# Fitting an antibody around a tyrosine on a Bacteroides protein

A tyrosine stands in a loop just past a helix of our target, an Arm DNA-binding domain-containing protein from Bacteroides ovatus. The starting binder, an antibody Fv, surrounds it with residues from both its heavy chain (HC) and its light chain (LC). All structures and binding effects here are computed, and none has been measured.

Target sequence: MRQTFSLLFFLKKRQNHMEGLHPIMVRITINGESTEVSTGQKSLIANWNIRLHQCVGSSAKQTNLFLKSIRFRLNQIYYQQTLYGQMTTSKKVRDTFTGADKKCIIYYRYLNCIMRV

Starting design: VH: DVQLQESGPSLVKPSQTLSLTCSVTGDSVTSDGWSWIRKFPGNRLEYMGYVFPNGFLIYNPSLKSRISITRDTSKNQYYLDLNSVTTEDTATYYCANTAGDYWGQGTLVTVSA VL: DIVLTQSPATLSVTPGNSVSLSCRASQSVSNYFHWYQQKSHESPRLLIKYVSERLSGIPSRFRGRGRGTRFRLSINSVETEDFGMYFCQQSAQLPPTFGGGTKLEIK

Predicted structure:
């Protein structure tokens, strides 16, 4: 039986809009089980296209490139954890992405990777 | 019982596009990840790229924008296009699944004027 | 890219004797490290995944060990069918990279 893997970027709706900016989240779904993690990016609701799952407007390019880099990193983690037929979970992928399962050195690549030593 | 078979030209002229097909039997092309690997004269292996089941593509940065990997679910095939080839692209080209337990037989492609 | 350096380049051995092949990574690959065999006129074949896990059908005389940056493949009591090329591969970072290979040949 094959694993399924999907990623969905979305805005997390805040109950109170003090600044009008909403966190952009990614939902990791593996074999029907989901977990969500912050991208560290934010967007106005008006600047977010729900159907395209990305920012729109004149300044969207930089944010969308960053989201693309997150998609690449999450695919890399999933691939690393499932290569040669190993199974994984959305929580394991999330924990590796955030560094919660080990400590890492922070490097200034892609700017928003959070890792610990 | 998964089997992979490469097909395409054995000779390509410099500056042209190298196009190869991998035919997959025994599994759906969307149910696994698929890769292209090449072996140069002198036994050096190079990972070229692959496609995840969800359609996400990862290419070796050394191939920059020259490489394209696509799938055709109706024919159960995936493809390699390598643009602007030079004699340094002469190699045996393999298709393989991501797990690395199914490989095509390989096809030698020579780039020569 | 992570560079894998295999040594020796060639090993000559009489069948029945044992050998060990080395692979060194330019940076840690944790346990995301694998061994391939390629015999003449054949496609590569994955032998061992994740350092030490033999694939189905691979004889127990093949054993892998190591971690981090230093890895070895041992073949106890080499048989005539074992001659060919052996490549290490890392999958810790993209792109996956291969070592330059060790040729195992009859003495």
């Amino acid at each position: 039986m094959r694993q399924t893997f999907s990623l969905l970027f979305f805005l997390k709706k805040r109950q109170n809009h003090m600044e009008g900016l909403h966190p952009i989240m990614v939902r990791i779904t593996i074999n029907g089980e989901s977990t969500e993690v912050s991208t560290g990016q934010k967007s106005l609701i008006a600047n977010w296209n729900i159907r395209l799952h990305q920012c729109v407007g004149s300044s969207a390019k930089q944010t969308n490139l960053f989201l693309k880099s997150i998609r690449f990193r999450l695919n890399q983690i999933y691939y690393q954890q499932t290569l040669y037929g190993q199974m994984t979970t959305s929580k394991k992928v999330r924990d590796t992405f955030t560094g919660a399962d080990k400590k890492c050195i922070i490097y200034y690549r892609y700017l928003n990777c959070i890792m610990r030593v | 019982d998964v089997q992979l078979q490469e097909s395409g030209p054995s000779l390509v002229k410099p500056s042209q596009t190298l196009s190869l097909t991998c035919s997959v039997t025994g599994d759906s092309v969307t149910s696994d990840g698929w890769s292209w690997i090449r072996k140069f004269p002198g036994n050096r292996l190079e990972y070229m790229g692959y496609v995840f089941p969800n359609g996400f593509l990862i290419y070796n940065p050394s191939l920059k924008s020259r490489i394209s990997i696509t799938r055709d679910t109706s024919k159960n095939q995936y493809y390699l296009d390598l643009n602007s080839v030079t004699t340094e692209d002469t190699a045996t080209y393999y298709c393989a699944n991501t797990a690395g337990d199914y490989w095509g037989q390989g096809t030698l492609v020579t780039v020569s004027a | 890219d992570i560079v894998l350096t295999q040594s020796p380049a060639t090993l000559s051995v009489t069948p029945g004797n044992s050998v060990s092949l080395s692979c060194r990574a330019s940076q840690s690959v944790s346990n995301y490290f694998h061994w391939y065999q390629q015999k003449s006129h054949e496609s590569p074949r994955l032998l061992i995944k994740y350092v030490s896990e033999r694939l189905s059908g691979i004889p127990s005389r093949f054993r892998g060990r190591g971690r981090g940056t230093r890895f070895r493949l041992s073949i106890n009591s080499v048989e005539t069918e074992d001659f060919g090329m052996y490549f290490c591969q890392q999958s810790a970072q993209l792109p996956p990279t291969f070592g330059g290979g060790t040729k195992l040949e009859i003495k």

Numbering runs sequentially along each chain and follows no antibody scheme. The loop tyrosine is target Tyr84, and the helix before it presents Phe72, Asn75, Gln76, Tyr79, Gln80 and Gln81. Near the target's N-terminus, Arg2 forms a salt bridge with HC Asp27. Every variant is built on the best design so far and compared with it.

## Around the helix and its loop

Does mutating LC tyrosine 32 to phenylalanine make the binder less sticky toward the target? Yes, it is predicted to be less sticky. Tyr32, in CDR-L1, rests against target Gln80, while the variant has no reliable pose to inspect. Phenylalanine keeps the ring but drops the hydroxyl, so a wholly nonpolar side chain may be a poor neighbor for glutamine.

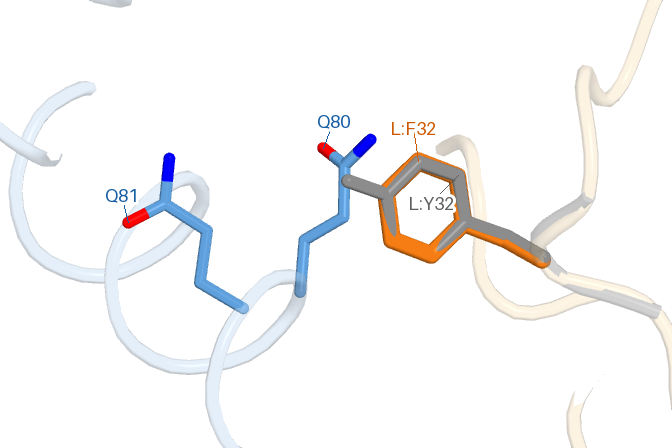
LC tyrosine 32 to phenylalanine, laid onto the earlier design's pose near target Gln80 and Gln81, with the old side chain gray, the new one orange and target residues blue. Each close-up shows one of several predicted models, with close polar atoms joined by dashes; the description keeps to bonds found in a majority of the models.

Is it true that HC glycine 100 to leucine would impair recognition? True, predicted recognition suffers. Gly100, in CDR-H3, only grazes target Tyr84, and the leucine variant cannot be placed with confidence. The loop may have no room for a side chain here, or may need a bend that glycine adopts easily.

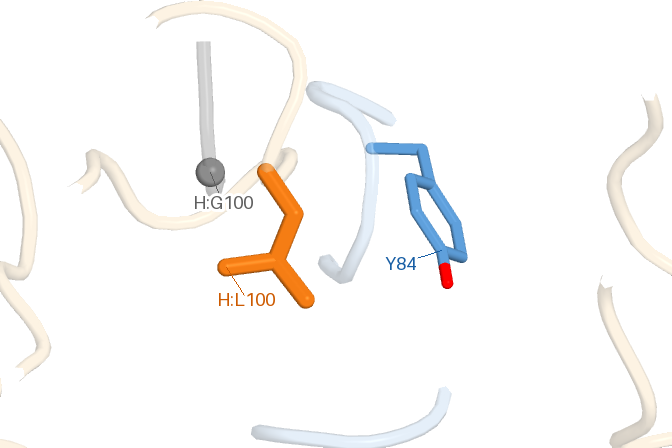
HC glycine 100 to leucine, beside target Tyr84.

With HC isoleucine 58 changed to phenylalanine, does the binder hold the target less or more avidly? Less avidly, by prediction. Ile58, in CDR-H2, makes no lasting contact with the target and the variant's pose is uncertain, so contacts don't explain the result. A rigid ring may simply be too bulky here.

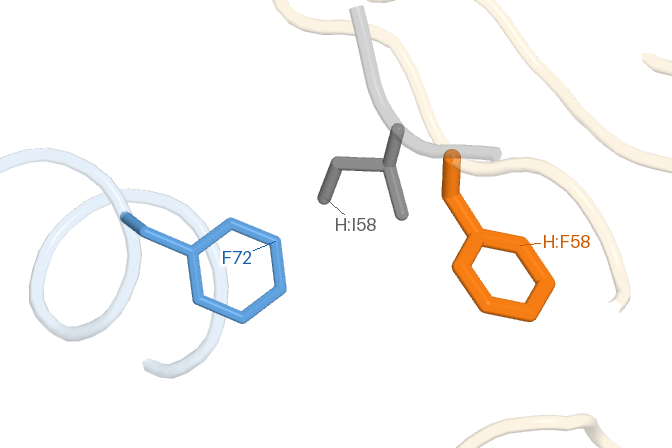
HC isoleucine 58 to phenylalanine, with target Phe72.

Which way does affinity move with LC lysine 49 to histidine? Computed affinity goes down. This framework lysine lies against target Tyr84 and hydrogen-bonds to its backbone. No dependable pose emerges with histidine, which is shorter, stiffer and mostly uncharged, and probably a poor substitute for lysine's long reach.

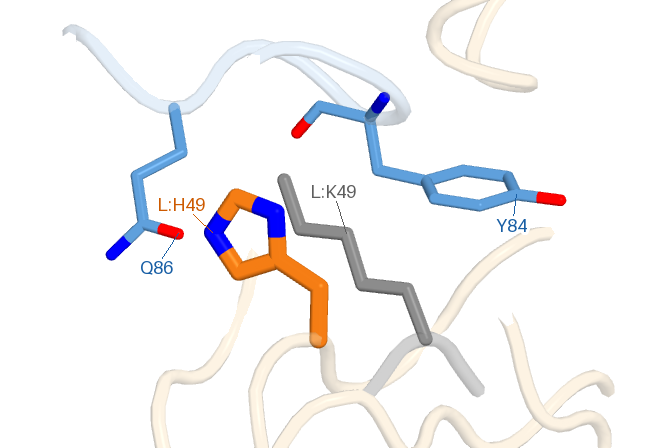
LC lysine 49 to histidine, near target Tyr84 and Gln86.

Does HC asparagine 54 to glycine loosen the binder's grip? Yes, the modelled grip is looser. Asn54, in CDR-H2, only brushes target Phe5 and Asn75, and the variant's placement is unresolved. Such light contact explains little, though glycine both removes a polar amide and may make the loop floppier.

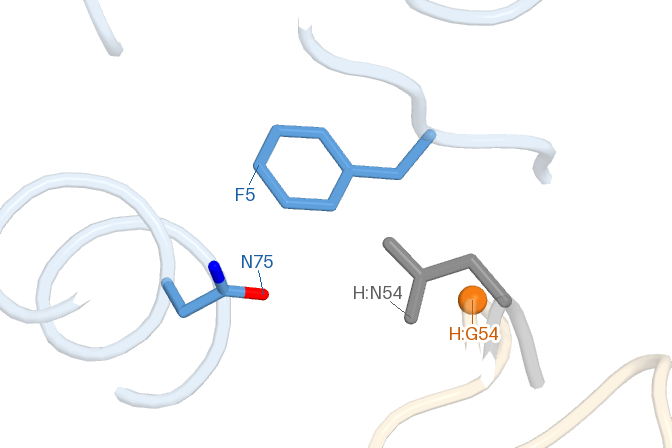
HC asparagine 54 to glycine, near target Phe5 and Asn75.

Would LC alanine 92 to histidine impair recognition? No, recognition is predicted to improve. Ala92, in CDR-L3, hardly reaches target Gln80, whereas His92 hydrogen-bonds to it through the backbone.

Contacts shift elsewhere too. HC Phe52 gains packing against target Leu83, HC Pro53 meets target Tyr79, and HC Asn54 forms a hydrogen bond to target Asn75. Meanwhile LC Tyr50 loses its packing and hydrogen bond with target Leu83, and LC Glu53 loses its bond to target Gln86. The benefit may therefore come from a reseating of the whole interface. His92 is carried forward.

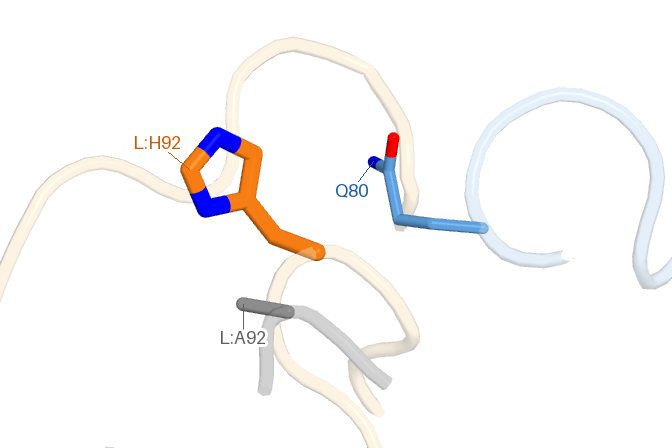
LC alanine 92 to histidine, beside target Gln80.

Does the LC histidine 34 to alanine variant bind less or more avidly than this new best design? It is expected to bind far less avidly. His34, in CDR-L1, packs against target Tyr84, and without it no trustworthy pose is found. A methyl group cannot fill the space of a ring, so the mutation probably opens a gap in the wall around the tyrosine.

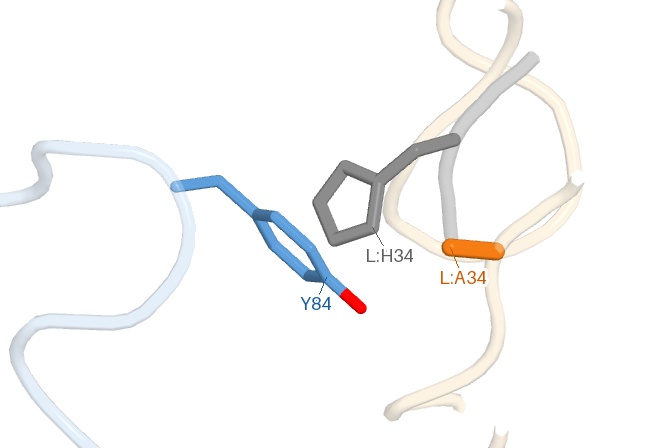
LC histidine 34 to alanine, beside target Tyr84.

## CDR-H1 and CDR-H2

Where does affinity go with HC asparagine 54 to isoleucine? Sharply downward, in the prediction. In the best design so far, Asn54 hydrogen-bonds to target Asn75 and Tyr79 and also leans on Tyr79. The variant yields no clear pose, but isoleucine's branched hydrocarbon side chain cannot form such bonds, which is a likely cause.

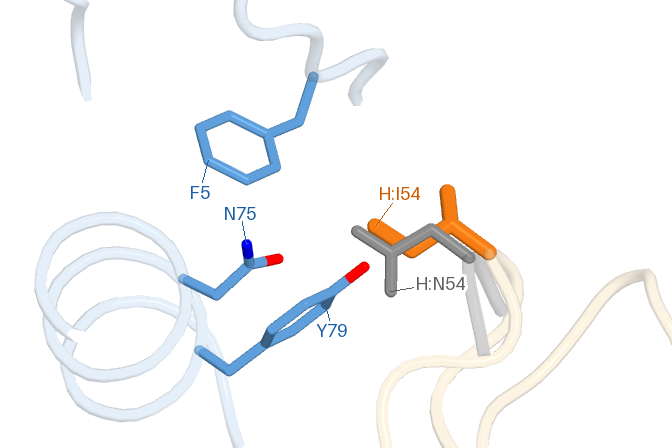
HC asparagine 54 to isoleucine, laid onto the earlier design's pose near target Phe5, Asn75 and Tyr79.

Is the binder less sticky with HC serine 31 to asparagine, HC asparagine 54 to arginine and HC phenylalanine 56 to tyrosine together? Yes, it is computed to be much less sticky. All three original residues engage the target: Ser31 makes a backbone hydrogen bond with Arg2, Asn54 bonds to Asn75 and Tyr79, and Phe56 lies across Phe72, Asn75, Gln76 and Tyr79.

The variant's pose is uncertain, and no single mutation can take the blame. A long, charged arginine is a suspect, given how other replacements at HC 54 fare, but the extra bulk at the other two positions could also matter.

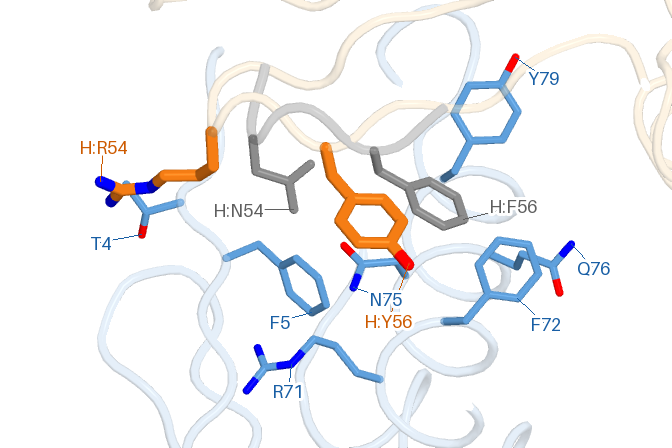
HC phenylalanine 56 to tyrosine and asparagine 54 to arginine, with target residues including Phe72, Asn75, Gln76 and Tyr79.

Is it true that HC asparagine 54 to aspartate would harm recognition? True, and the predicted harm is large. Again the variant cannot be positioned reliably. Aspartate has nearly the same shape as asparagine, but its side chain is negatively charged and cannot donate a hydrogen bond. This suggests that target Asn75 and Tyr79 suit a neutral amide that can both donate and accept.

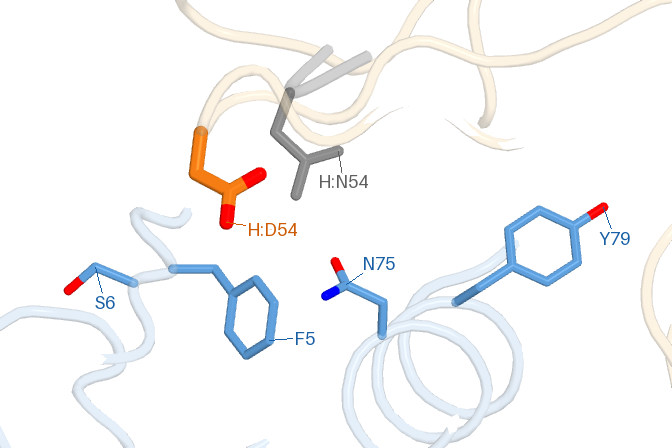
HC asparagine 54 to aspartate, near target Phe5, Ser6, Asn75 and Tyr79.

Does HC serine 31 to tyrosine give less or more avid binding? Modelled binding is far less avid. Ser31, in CDR-H1, sits close enough to target Arg2 for a backbone hydrogen bond, and the variant has no convincing pose. A large ring could crowd the arginine and might also disturb its salt bridge with HC Asp27.

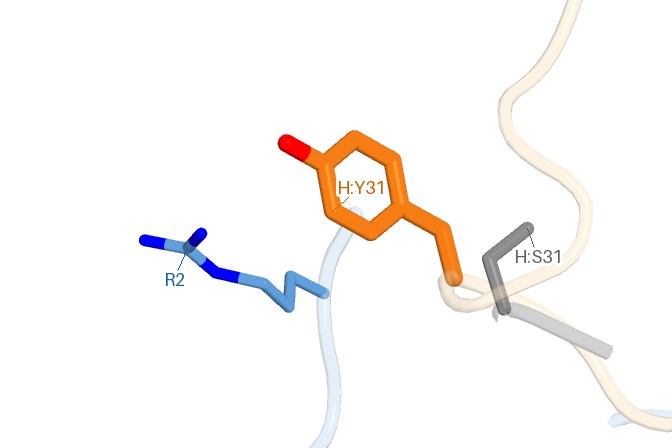
HC serine 31 to tyrosine, beside target Arg2.

In which direction does HC isoleucine 58 to leucine move affinity? Predicted affinity moves up. Where isoleucine has no steady partner, leucine lightly touches target Phe72 and Gln76, although the backbone bond between LC His92 and target Gln80 disappears. These contacts hardly account for the gain. Moving the branch point one carbon outward may let the side chain settle against the helix without phenylalanine's bulk. Leu58 is kept.

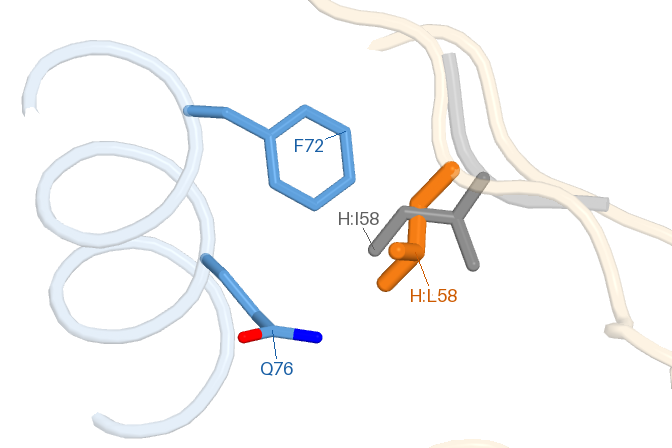
HC isoleucine 58 to leucine, near target Phe72 and Gln76.

## CDR-H3 and the edges of the site

Does HC alanine 99 to serine make the binder less sticky? No, it is predicted to become stickier. In the best design so far, this CDR-H3 alanine just skims target Leu83 and Tyr84, while serine packs against Tyr84. No new hydrogen bond to the target appears, so the small increase in size may simply make a snugger fit. Ser99 stays in the design.

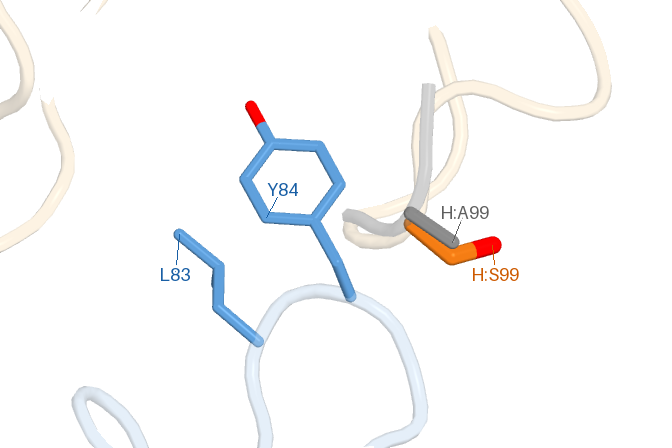
HC alanine 99 to serine, near target Leu83 and Tyr84.

Would combining HC aspartate 101 to glycine, LC tyrosine 32 to tryptophan and LC proline 96 to alanine impair recognition? No, computed recognition improves. Trp32 keeps the tyrosine's packing on target Gln80 and extends it to Gln81. HC 101 has no stable target contact before or after, and LC 96 gives up a faint touch on target Leu83. LC Lys49 also loses its hydrogen bond to the target Tyr84 backbone.

Tryptophan offers a broader ring and, unlike phenylalanine, retains a polar group, which could suit the glutamines. It is never tested alone, however, so the credit belongs to the set. All three mutations are carried forward.

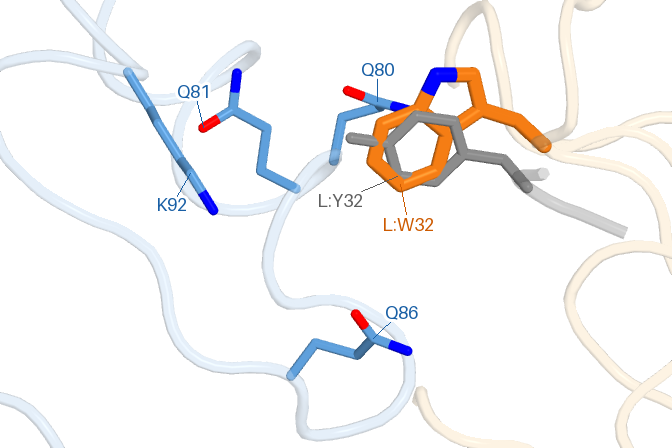
LC tyrosine 32 to tryptophan, with target Gln80, Gln81, Gln86 and Lys92.

Does a variant with HC aspartate 27 to serine, HC proline 53 to alanine and LC glutamate 53 to tyrosine bind less or more avidly? Far less avidly, according to the prediction. Ser27 loses the salt bridge to target Arg2, and HC Ala53 only grazes target Tyr79, where proline sits firmly. LC 53 has no steady partner as either residue.

LC Lys49 regains its bond to the target Tyr84 backbone, which is evidently not enough. The lost charge pair and thinner packing are plausible causes, but this variant cannot separate them.

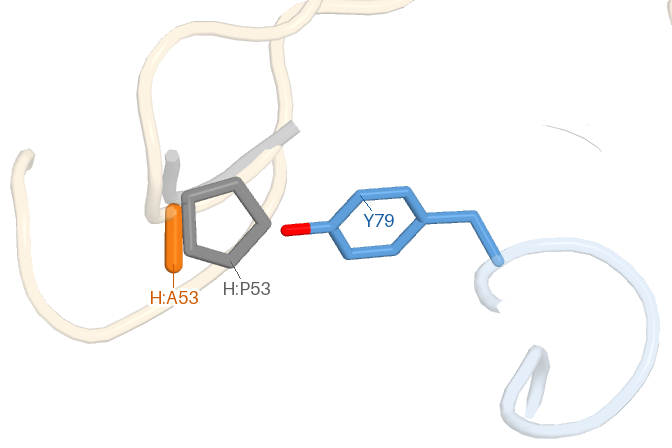
HC proline 53 to alanine, beside target Tyr79.

## What this target wants from a binder

The best design overall carries HC Leu58, Ser99 and Gly101 with LC Trp32, His92 and Ala96. It is predicted to bind far better than the starting design, with a confidently modelled interface.

Final design: VH: DVQLQESGPSLVKPSQTLSLTCSVTGDSVTSDGWSWIRKFPGNRLEYMGYVFPNGFLLYNPSLKSRISITRDTSKNQYYLDLNSVTTEDTATYYCANTSGGYWGQGTLVTVSA VL: DIVLTQSPATLSVTPGNSVSLSCRASQSVSNWFHWYQQKSHESPRLLIKYVSERLSGIPSRFRGRGRGTRFRLSINSVETEDFGMYFCQQSHQLPATFGGGTKLEIK

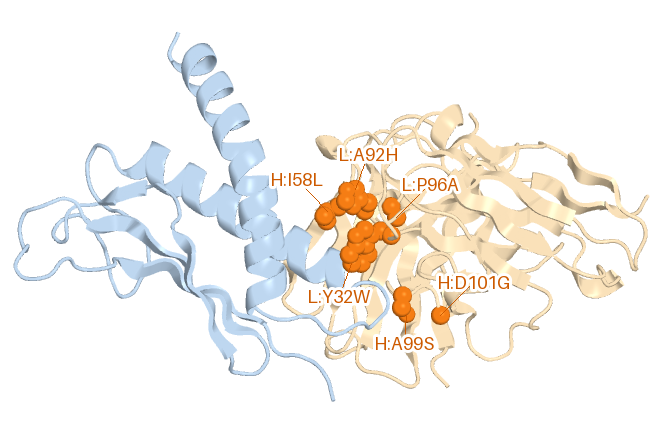
The whole final complex, with the target pale blue, the binder pale orange and side chains that differ from the start shown as orange spheres.

The predictions favor a close-fitting pocket for target Tyr84. LC His34, Leu46 and Tyr50 and HC Ser99 pack around it, while LC Tyr36 and Gln89 supply hydrogen bonds. Nearby, LC 49 does better as lysine than histidine, even though its hydrogen bond comes and goes.

Along the helix, the favored design pairs rings with neutral polar groups. HC Phe52, Pro53 and Phe56 cover target Tyr79, the amide of HC Asn54 bonds to Asn75 and Tyr79, and HC Leu58 sits at the rim. LC Trp32 spans target Gln80 and Gln81, with histidine preferred over alanine at LC 92. Target Arg2 is met by an acid at HC 27 and a small serine at HC 31.

The predictions argue against shrinking LC His34, putting a plain phenyl ring at LC 32, or adding bulk at HC 31, 58 or 100. They most consistently disfavor replacing HC Asn54, where even the similarly shaped aspartate carries a large cost.